Side-chain substitutions in a minibinder against a Spirochaetales plasmid stabilization system protein

The site on this target, a plasmid stabilization system protein from Spirochaetales, posed a problem of mixed chemistry. Its helices and strands placed nonpolar side chains among acidic, basic and amide groups, so a binder had to cover greasy surface while accommodating neighbours that are costly to remove from water. All structures and binding outcomes here were computed, and none was measured experimentally.

Target sequence: MAYEVKLLKRSRIDIDEICQYKSQFYPGTVDRFLDKLEKELNSIADNPFICPEYYGNKKYHRLLVQDYLVFYRIFETAKTVRVYRILNGKRDIPAILS

Starting sequence of the 88-residue binder: EEEEEEDEDEDDAAAAAPGSVFTIADLSRRRNRWRRFFASALYRRIVARYARLARSEGGPSPDEYDRLLARFKREVYAAGRRFIAALQ

Folding the sequences together gives this model.
Amino acid sequence: MAYEVKLLKRSRIDIDEICQYKSQFYPGTVDRFLDKLEKELNSIADNPFICPEYYGNKKYHRLLVQDYLVFYRIFETAKTVRVYRILNGKRDIPAILS
Amino acid sequence: EEEEEEDEDEDDAAAAAPGSVFTIADLSRRRNRWRRFFASALYRRIVARYARLARSEGGPSPDEYDRLLARFKREVYAAGRRFIAALQ
């Protein structure tokens, strides 16, 4: 059965910041990012274990969407996935997630 | 003895507060809002103004082009932020 995906407030802020950043370039860049993000989140709703655990903190799994890493946790009993952060992969992730 | 195995349940309860989470469907609504911005008269006027400035300079130097592009990006950023906020 599919998992319910909940995007937590900080991940919504992350998404809004990414979209604001991309909005200043080509109009299609925002659309393509959100399209890919939606498709990949639907994939982990079907099977959240397809993405690897994050080495720096194994309670997180990480999903790559373009240049960004989506950090989420799996709650099997509740059949939910909680998305905590969506961060540029070039940032200092250990400092941000610690 | 360390007992940190259940902190995520408390985080979930706090994070489940009304207005604190959104779903995949909310992403679709965000996508449509951005499409509306880029189709708006507001965005088209910004593009037209900066296209006109680029022509009036007789083909800007690299430094002038960089300054125009930076101003354009800042203006689009601000306009997009206000437009999207007004739809929420």

Each step made substitutions in the best binder so far, called the reference, and was compared with it. Residues belong to the binder unless identified as the target's.

Step 1 changed Arg30 to Leu in helix 3 and Lys73 to Gln in helix 5. Arg30 had formed a salt bridge with target Asp16 while lying near the like charge of target Arg12, and Lys73 had rested against target Gln24 and Phe25. Predicted affinity increased, and this design became the reference. Leu30 met target Leu34, Gln73 kept the lysine's partners, and Glu8 moved from target Phe75 to a salt bridge with target Lys59. Trading charge repulsion for nonpolar contact may have helped, although neither substitution was tested alone.

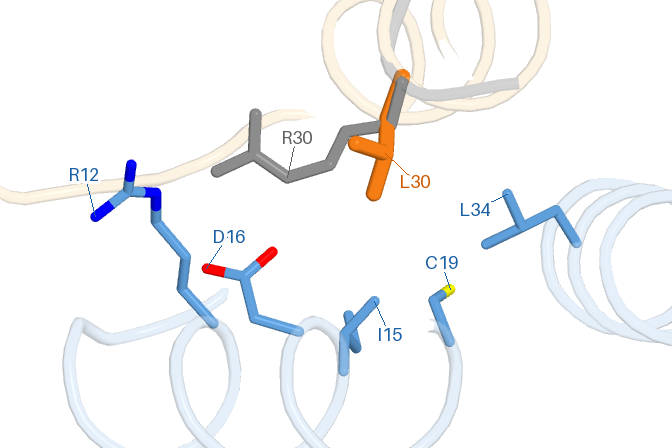
Arg30 to Leu near target Arg12, Asp16 and Leu34, with the old side chain gray, the new one orange and target residues blue. Only one of the repeated predictions is pictured each time, with dashes for its possible hydrogen bonds; the text goes by what most predictions agree on, which may be fewer bonds.

Step 2 changed Phe38 to Asn in helix 3 and Arg81 to His in helix 5. The phenyl ring had covered target Ser23, Pro27 and Val30, and the arginine had lain against target Gln20. The modelled interface deteriorated sharply, and the reference was kept. Asn38 reached only target Pro27, His81 had no lasting partner, and Leu27 and Trp34 lost contact with target Ile15 and Gln20, respectively. A small amide probably covered this largely nonpolar patch poorly, but the change at position 81 may also have contributed.

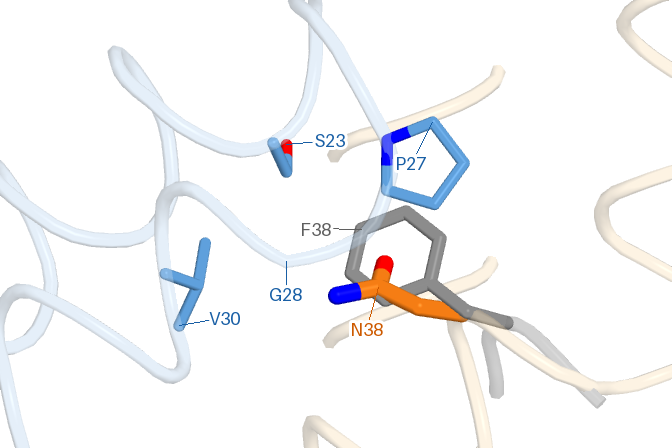
Phe38 to Asn beside target Ser23, Pro27 and Val30.

In step 3, helix 2 received Asp12 to Leu and Ala16 to Ile. Asp12 had made a salt bridge with target Arg73 and a hydrogen bond with target Tyr84, while Ala16 had touched target Arg82. Predicted affinity was about the same, and neither substitution was retained. Leu12 only grazed target Arg82, and Ile16 made no steady contact, suggesting that the aspartate's polar interactions contributed little net stability.

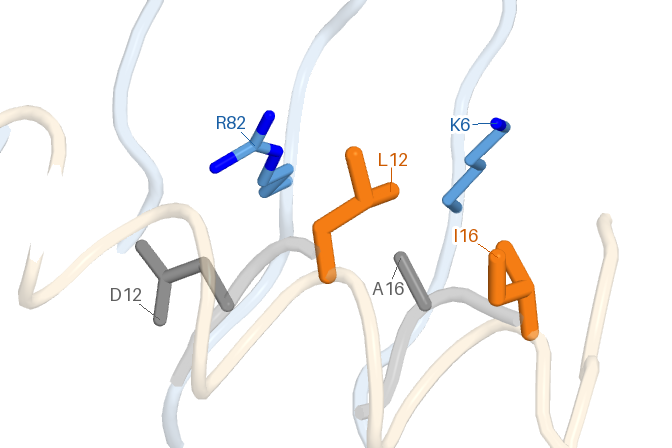
Asp12 to Leu and Ala16 to Ile near target Lys6 and Arg82, with the old binder overlaid on the new pose.

Step 4 changed Ala15 to Ser and Ala16 to Gly in the same helix, where the alanines had brushed target Leu8 and rested on target Arg82, respectively. By the model, the variant was about as likely to bind as the reference, which stayed in place. Neither new residue held a target contact, so these small methyl contacts appeared dispensable.

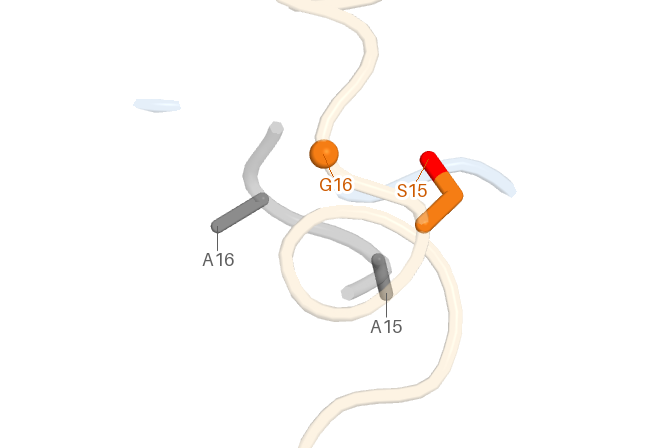
Ala15 to Ser and Ala16 to Gly, with the old binder overlaid on the new pose and no target residue close enough to draw.

Step 5 changed Glu4 to Pro in helix 1, at a position without a steady target partner. There was no clear predicted gain or loss, and the proline was not kept. It also stayed clear of the target. The salt bridge between Glu8 and target Lys59 disappeared, as it had in steps 3 and 4, again without evident cost.

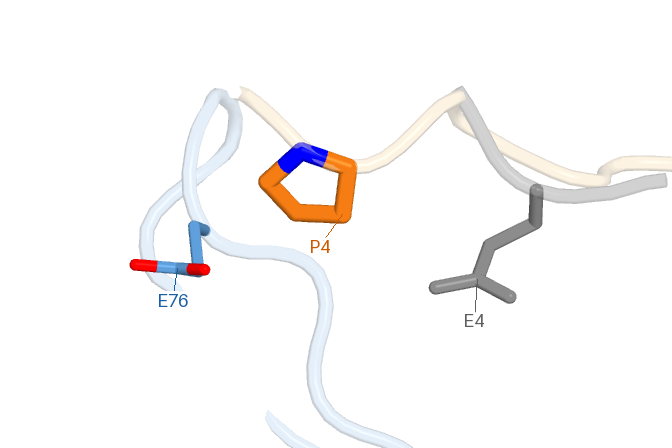
Glu4 to Pro near target Glu76, with the old binder overlaid on the new pose.

Step 6 combined Glu1 to Met, at the unengaged amino terminus, with Phe22 to Asn in the loop before helix 3. Phe22 had made a backbone hydrogen bond with target Leu7 and nestled against target Leu7, Arg12 and Ile15. The pair was predicted to destabilize the complex and was discarded. Asn22 preserved the backbone bond and added a hydrogen bond to target Arg12, but the ring's packing was gone. Because Met1 found no partner, that lost packing was the likelier cause, though it was not isolated.

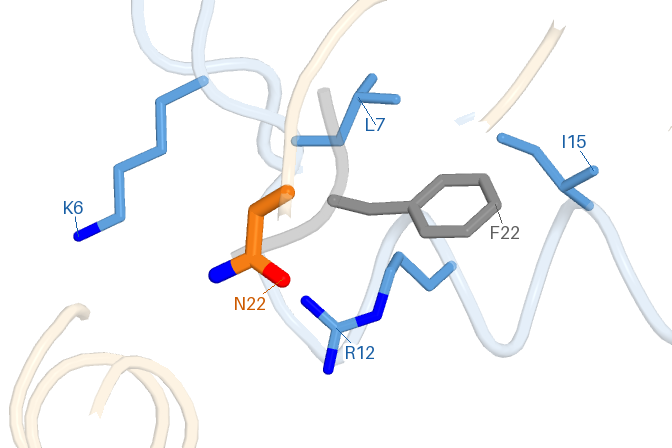
Phe22 to Asn beside target Leu7, Arg12 and Ile15.

Step 7 changed Ala16 to Trp and Phe38 to Met, replacing residues that had touched target Arg82 and the target's Ser23, Pro27 and Val30 patch, respectively. Predicted affinity decreased, so the reference stood. Trp16 spread across target Lys6, Leu8, Arg82 and Tyr84, whereas Met38 held only target Pro27. The binder also shifted on the target, and Ile24 lost contact with target Glu38. Poorer coverage at position 38, displacement by the bulky indole, or both could have been responsible.

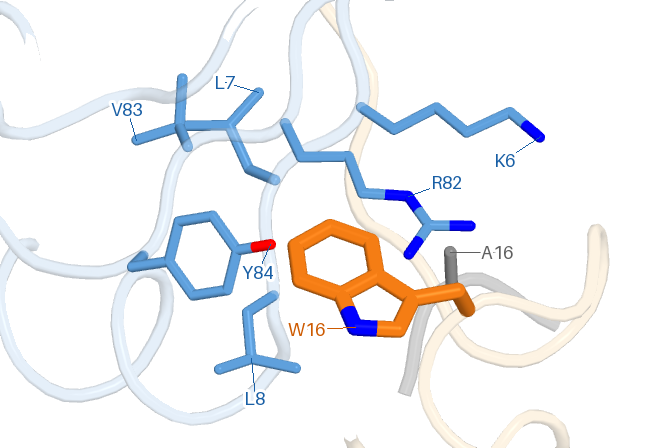
Ala16 to Trp among target Lys6, Leu8, Arg82 and Tyr84.

Step 8 paired Ala15 to Glu with Phe38 to Trp. The alanine had lightly touched target Leu8, and the phenylalanine had occupied the patch around target Pro27. The result was a predicted loss, and both substitutions were dropped. Glu15 met target Lys9, while Trp38 kept the phenylalanine's partners and hydrogen-bonded to the backbone of target Pro27. However, Ile24 and Leu27 parted from target Glu38 and Ile15, respectively. The larger ring may have disturbed the seating of helix 3, although an effect of Glu15 could not be excluded.

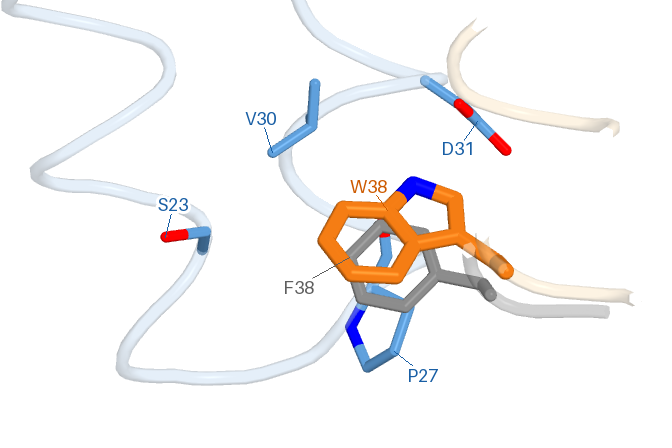
Phe38 to Trp beside target Ser23, Pro27, Val30 and Asp31.

Step 9 changed Tyr77 to Arg in helix 5. The tyrosine had lain against target Gln20 and Tyr21 and hydrogen-bonded to that glutamine. The modelled interface improved, and Arg77 joined Leu30 and Gln73 in the reference. The arginine kept both neighbours without the hydrogen bond, so the contacts did not explain the gain. Its flexibility or positive charge may have suited a target helix that also carried Asp16.

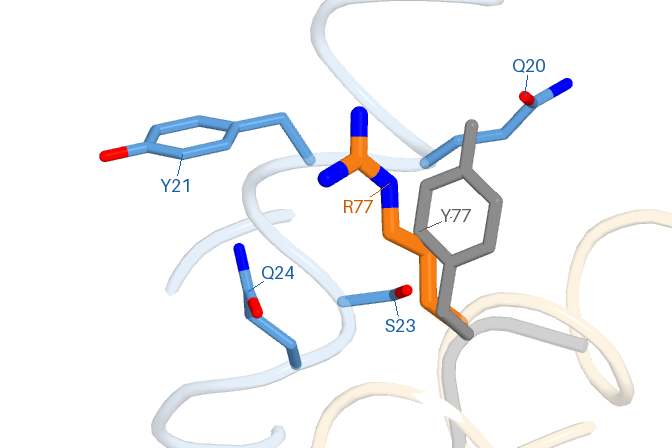
Tyr77 to Arg beside target Gln20, Tyr21 and Gln24.

Step 10 made two loop substitutions, Val21 to Thr and Glu57 to Leu. Val21 had touched target Lys6, and Glu57 had no regular partner. Predicted affinity hardly moved, and the reference was unchanged. Thr21 contacted target Lys6, Leu7 and Leu8, while Leu57 remained unengaged. Threonine has much the same branched shape as valine, which may have made the exchange easy to accommodate.

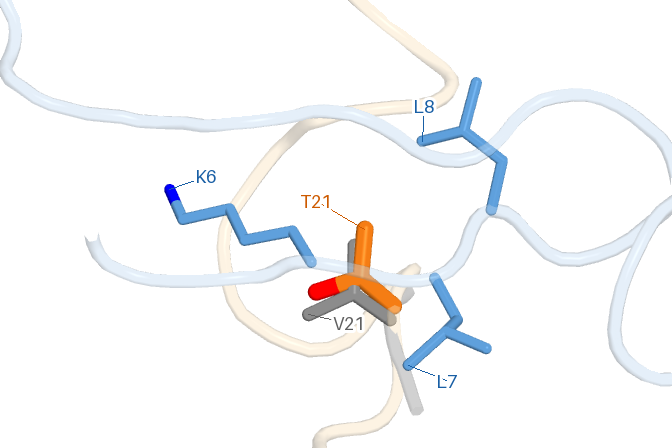
Val21 to Thr alongside target Lys6, Leu7 and Leu8.

Step 11 changed Asp9 to Glu in the loop between helices 1 and 2, where the aspartate had made no persistent contact. The modelled interface neither improved nor deteriorated appreciably, and Asp9 stayed. Glu9 skimmed target Arg82, while Asp12 lost its polar bonds to target Arg73 and Tyr84, further evidence that those bonds mattered little.

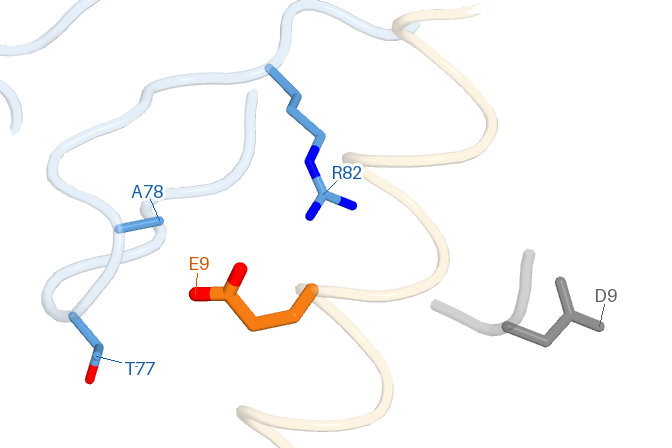
Asp9 to Glu near target Thr77, Ala78 and Arg82, with the old binder overlaid on the new pose.

Step 12 changed Asp7 to Gln at a helix 1 position that had not engaged the target. The predicted stability of the complex was essentially unchanged, and the substitution was set aside. Gln7 likewise found no partner, so the negative charge there seemed unimportant.

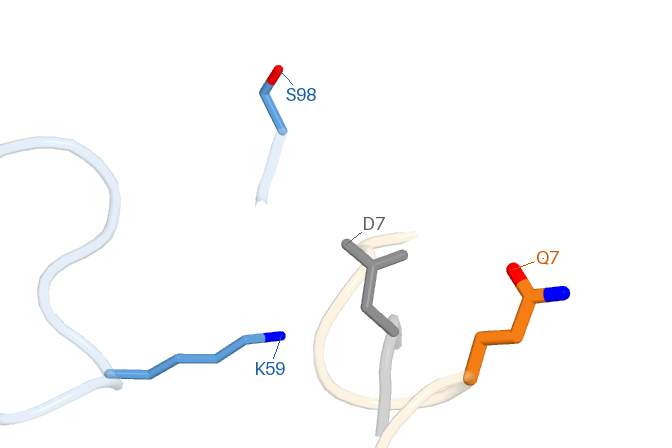
Asp7 to Gln near target Lys59 and Ser98.

Step 13 combined Glu10 to Leu, at an unengaged position in helix 2, with Phe22 to Trp, whose original ring had met target Leu7, Arg12 and Ile15. Predicted affinity remained similar, and the reference was retained. Leu10 made no steady contact. Trp22 lost target Ile15 but kept the backbone bond and the packing against target Leu7 and Arg12. Together with step 6, this suggested that an aromatic face against those two residues mattered more than the exact ring.

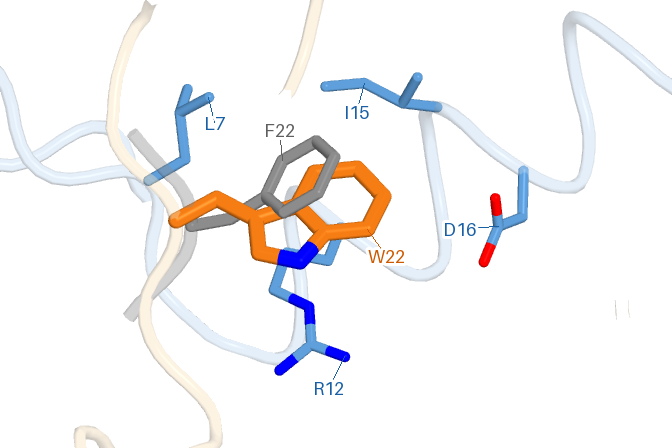
Phe22 to Trp beside target Leu7, Arg12, Ile15 and Asp16.

Step 14 changed Ala78 to Glu in helix 5, where the alanine had lacked a target partner. The model rated binding about equally likely, and the glutamate was not carried forward. It made no lasting contact either, although neighbouring Arg77 left target Tyr21 and hydrogen-bonded to target Gln24. The arginine apparently had more than one comparable placement.

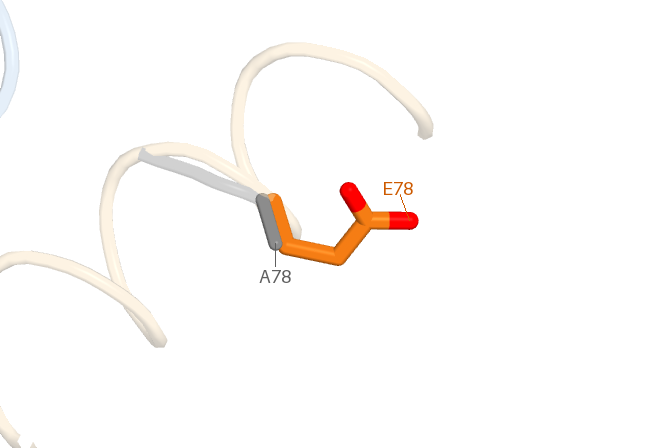
Ala78 to Glu, with no target residue close enough to draw.

Step 15 changed Phe38 to Met on its own, removing the ring from target Ser23, Pro27 and Val30. The variant was less likely to bind, by the model, and Phe38 was kept. Met38 still reached target Ser23 and Pro27 but missed Val30. This isolated a cost at position 38, probably because a flexible thioether chain matched the patch less well than a flat, rigid phenyl ring.

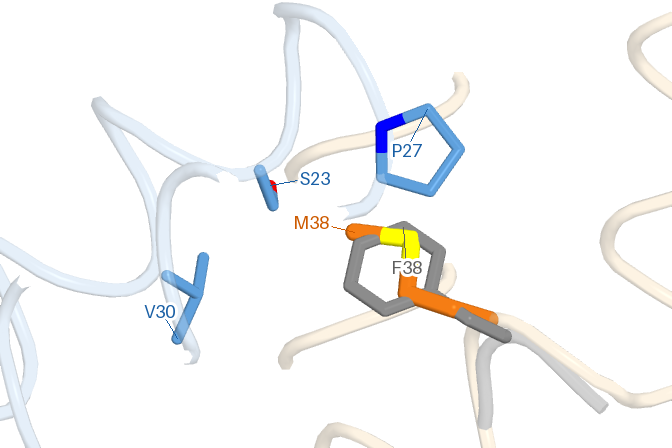
Phe38 to Met beside target Ser23, Pro27 and Val30.

Step 16 paired Asp9 to Glu with Val21 to Pro. Of these loop residues, only the valine had touched the target, at Lys6. No appreciable predicted gain or loss followed, and neither was adopted. Glu9 stayed unengaged and Pro21 kept the lysine contact, suggesting that the loop could accept proline's restricted backbone.

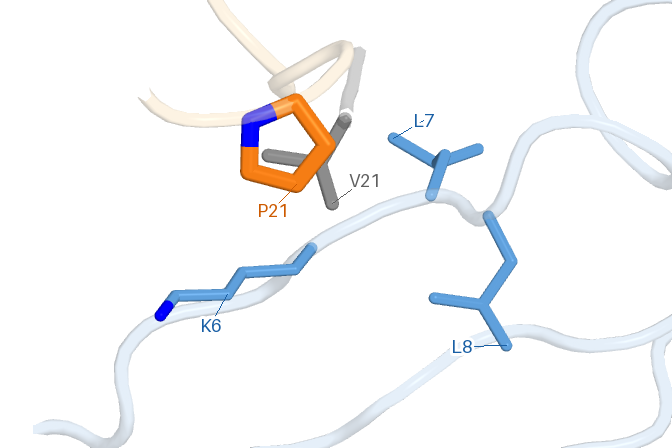
Val21 to Pro near target Lys6, Leu7 and Leu8.

Step 17 changed Val21 to Pro alone, again replacing the side chain that had leaned on target Lys6. Predicted affinity stayed level, leaving the reference as it was. This time Pro21 had no steady partner, and Asp11 replaced Asp12 against target Tyr84. Side-chain contact at position 21 therefore appeared optional.

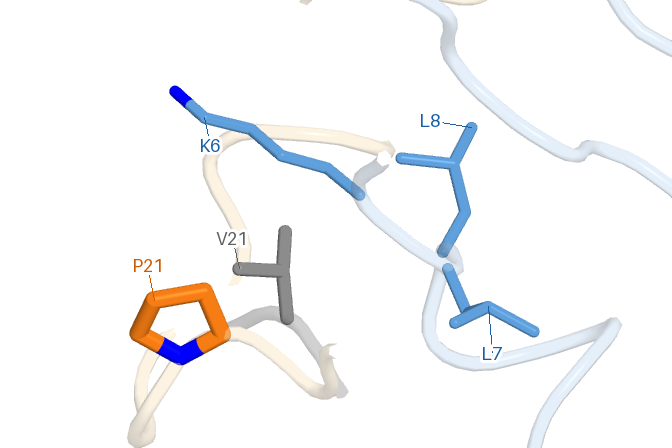
Val21 to Pro alongside target Lys6, Leu7 and Leu8.

Step 18 changed Asp12 to Tyr, removing the carboxylate that had bonded with target Arg73 and Tyr84. The complex was predicted to be about as stable as before, and the tyrosine was not retained. Tyr12 hydrogen-bonded to target Lys6 and lay against target Lys6, Leu8 and Arg82, while Asp9 took up a hydrogen bond with target Tyr84. With aspartate, leucine and tyrosine all tolerated, this position seemed to have little chemical preference.

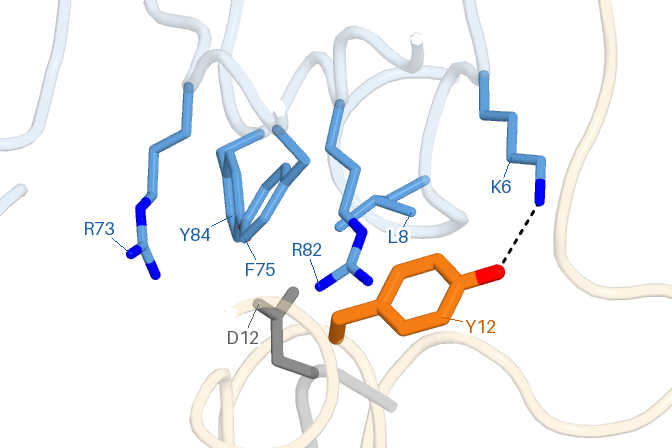
Asp12 to Tyr among target Lys6, Leu8, Arg73, Arg82 and Tyr84.

The best design overall was the reference established in step 9, carrying Arg30 to Leu, Lys73 to Gln and Tyr77 to Arg. It showed a large predicted gain over the starting binder, and its interface was modelled with confidence.

Final sequence: EEEEEEDEDEDDAAAAAPGSVFTIADLSRLRNRWRRFFASALYRRIVARYARLARSEGGPSPDEYDRLLARFQREVRAAGRRFIAALQ

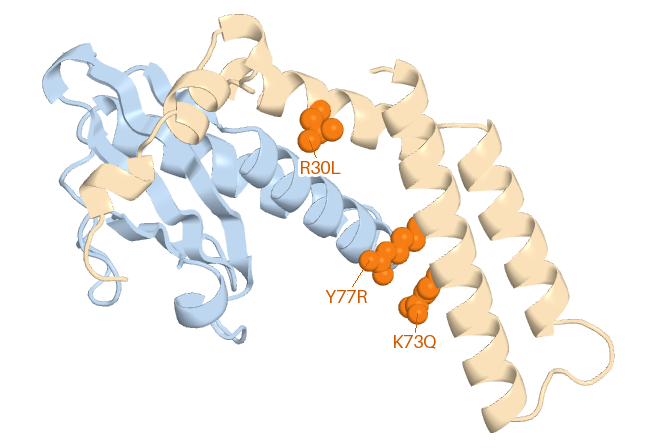
The final complex, with the target pale blue, the binder pale orange and the substituted side chains Leu30, Gln73 and Arg77 as orange spheres.

For this target, the predictions favored an interface built on helix 3 and the preceding loop. Phenylalanine was preferred at position 38, over target Ser23, Pro27 and Val30, and an aromatic residue at position 22, against target Leu7 and Arg12. Between them, Ile24 met target Val5 and Leu41, Leu27 met target Ile15 and Leu37, and Trp34 covered target Cys19 and Val30. Ser28 bonded to target Glu38, Arg31 to target Asp31 and Asp35, and Arg35 to target Asp31. These intervening residues were never varied, so their importance was inferred from contacts alone.

The predictions also favored nonpolar Leu30 together with neutral Gln73, and arginine over tyrosine at position 77, beside target Gln20. The choices to avoid were methionine at position 38 and, on evidence from paired substitutions, asparagine or tryptophan there, a small polar residue at position 22, and probably a positive charge at position 30 near target Arg12. Substitutions in helices 1 and 2 or at position 21 offered no predicted gain, even when they added contacts.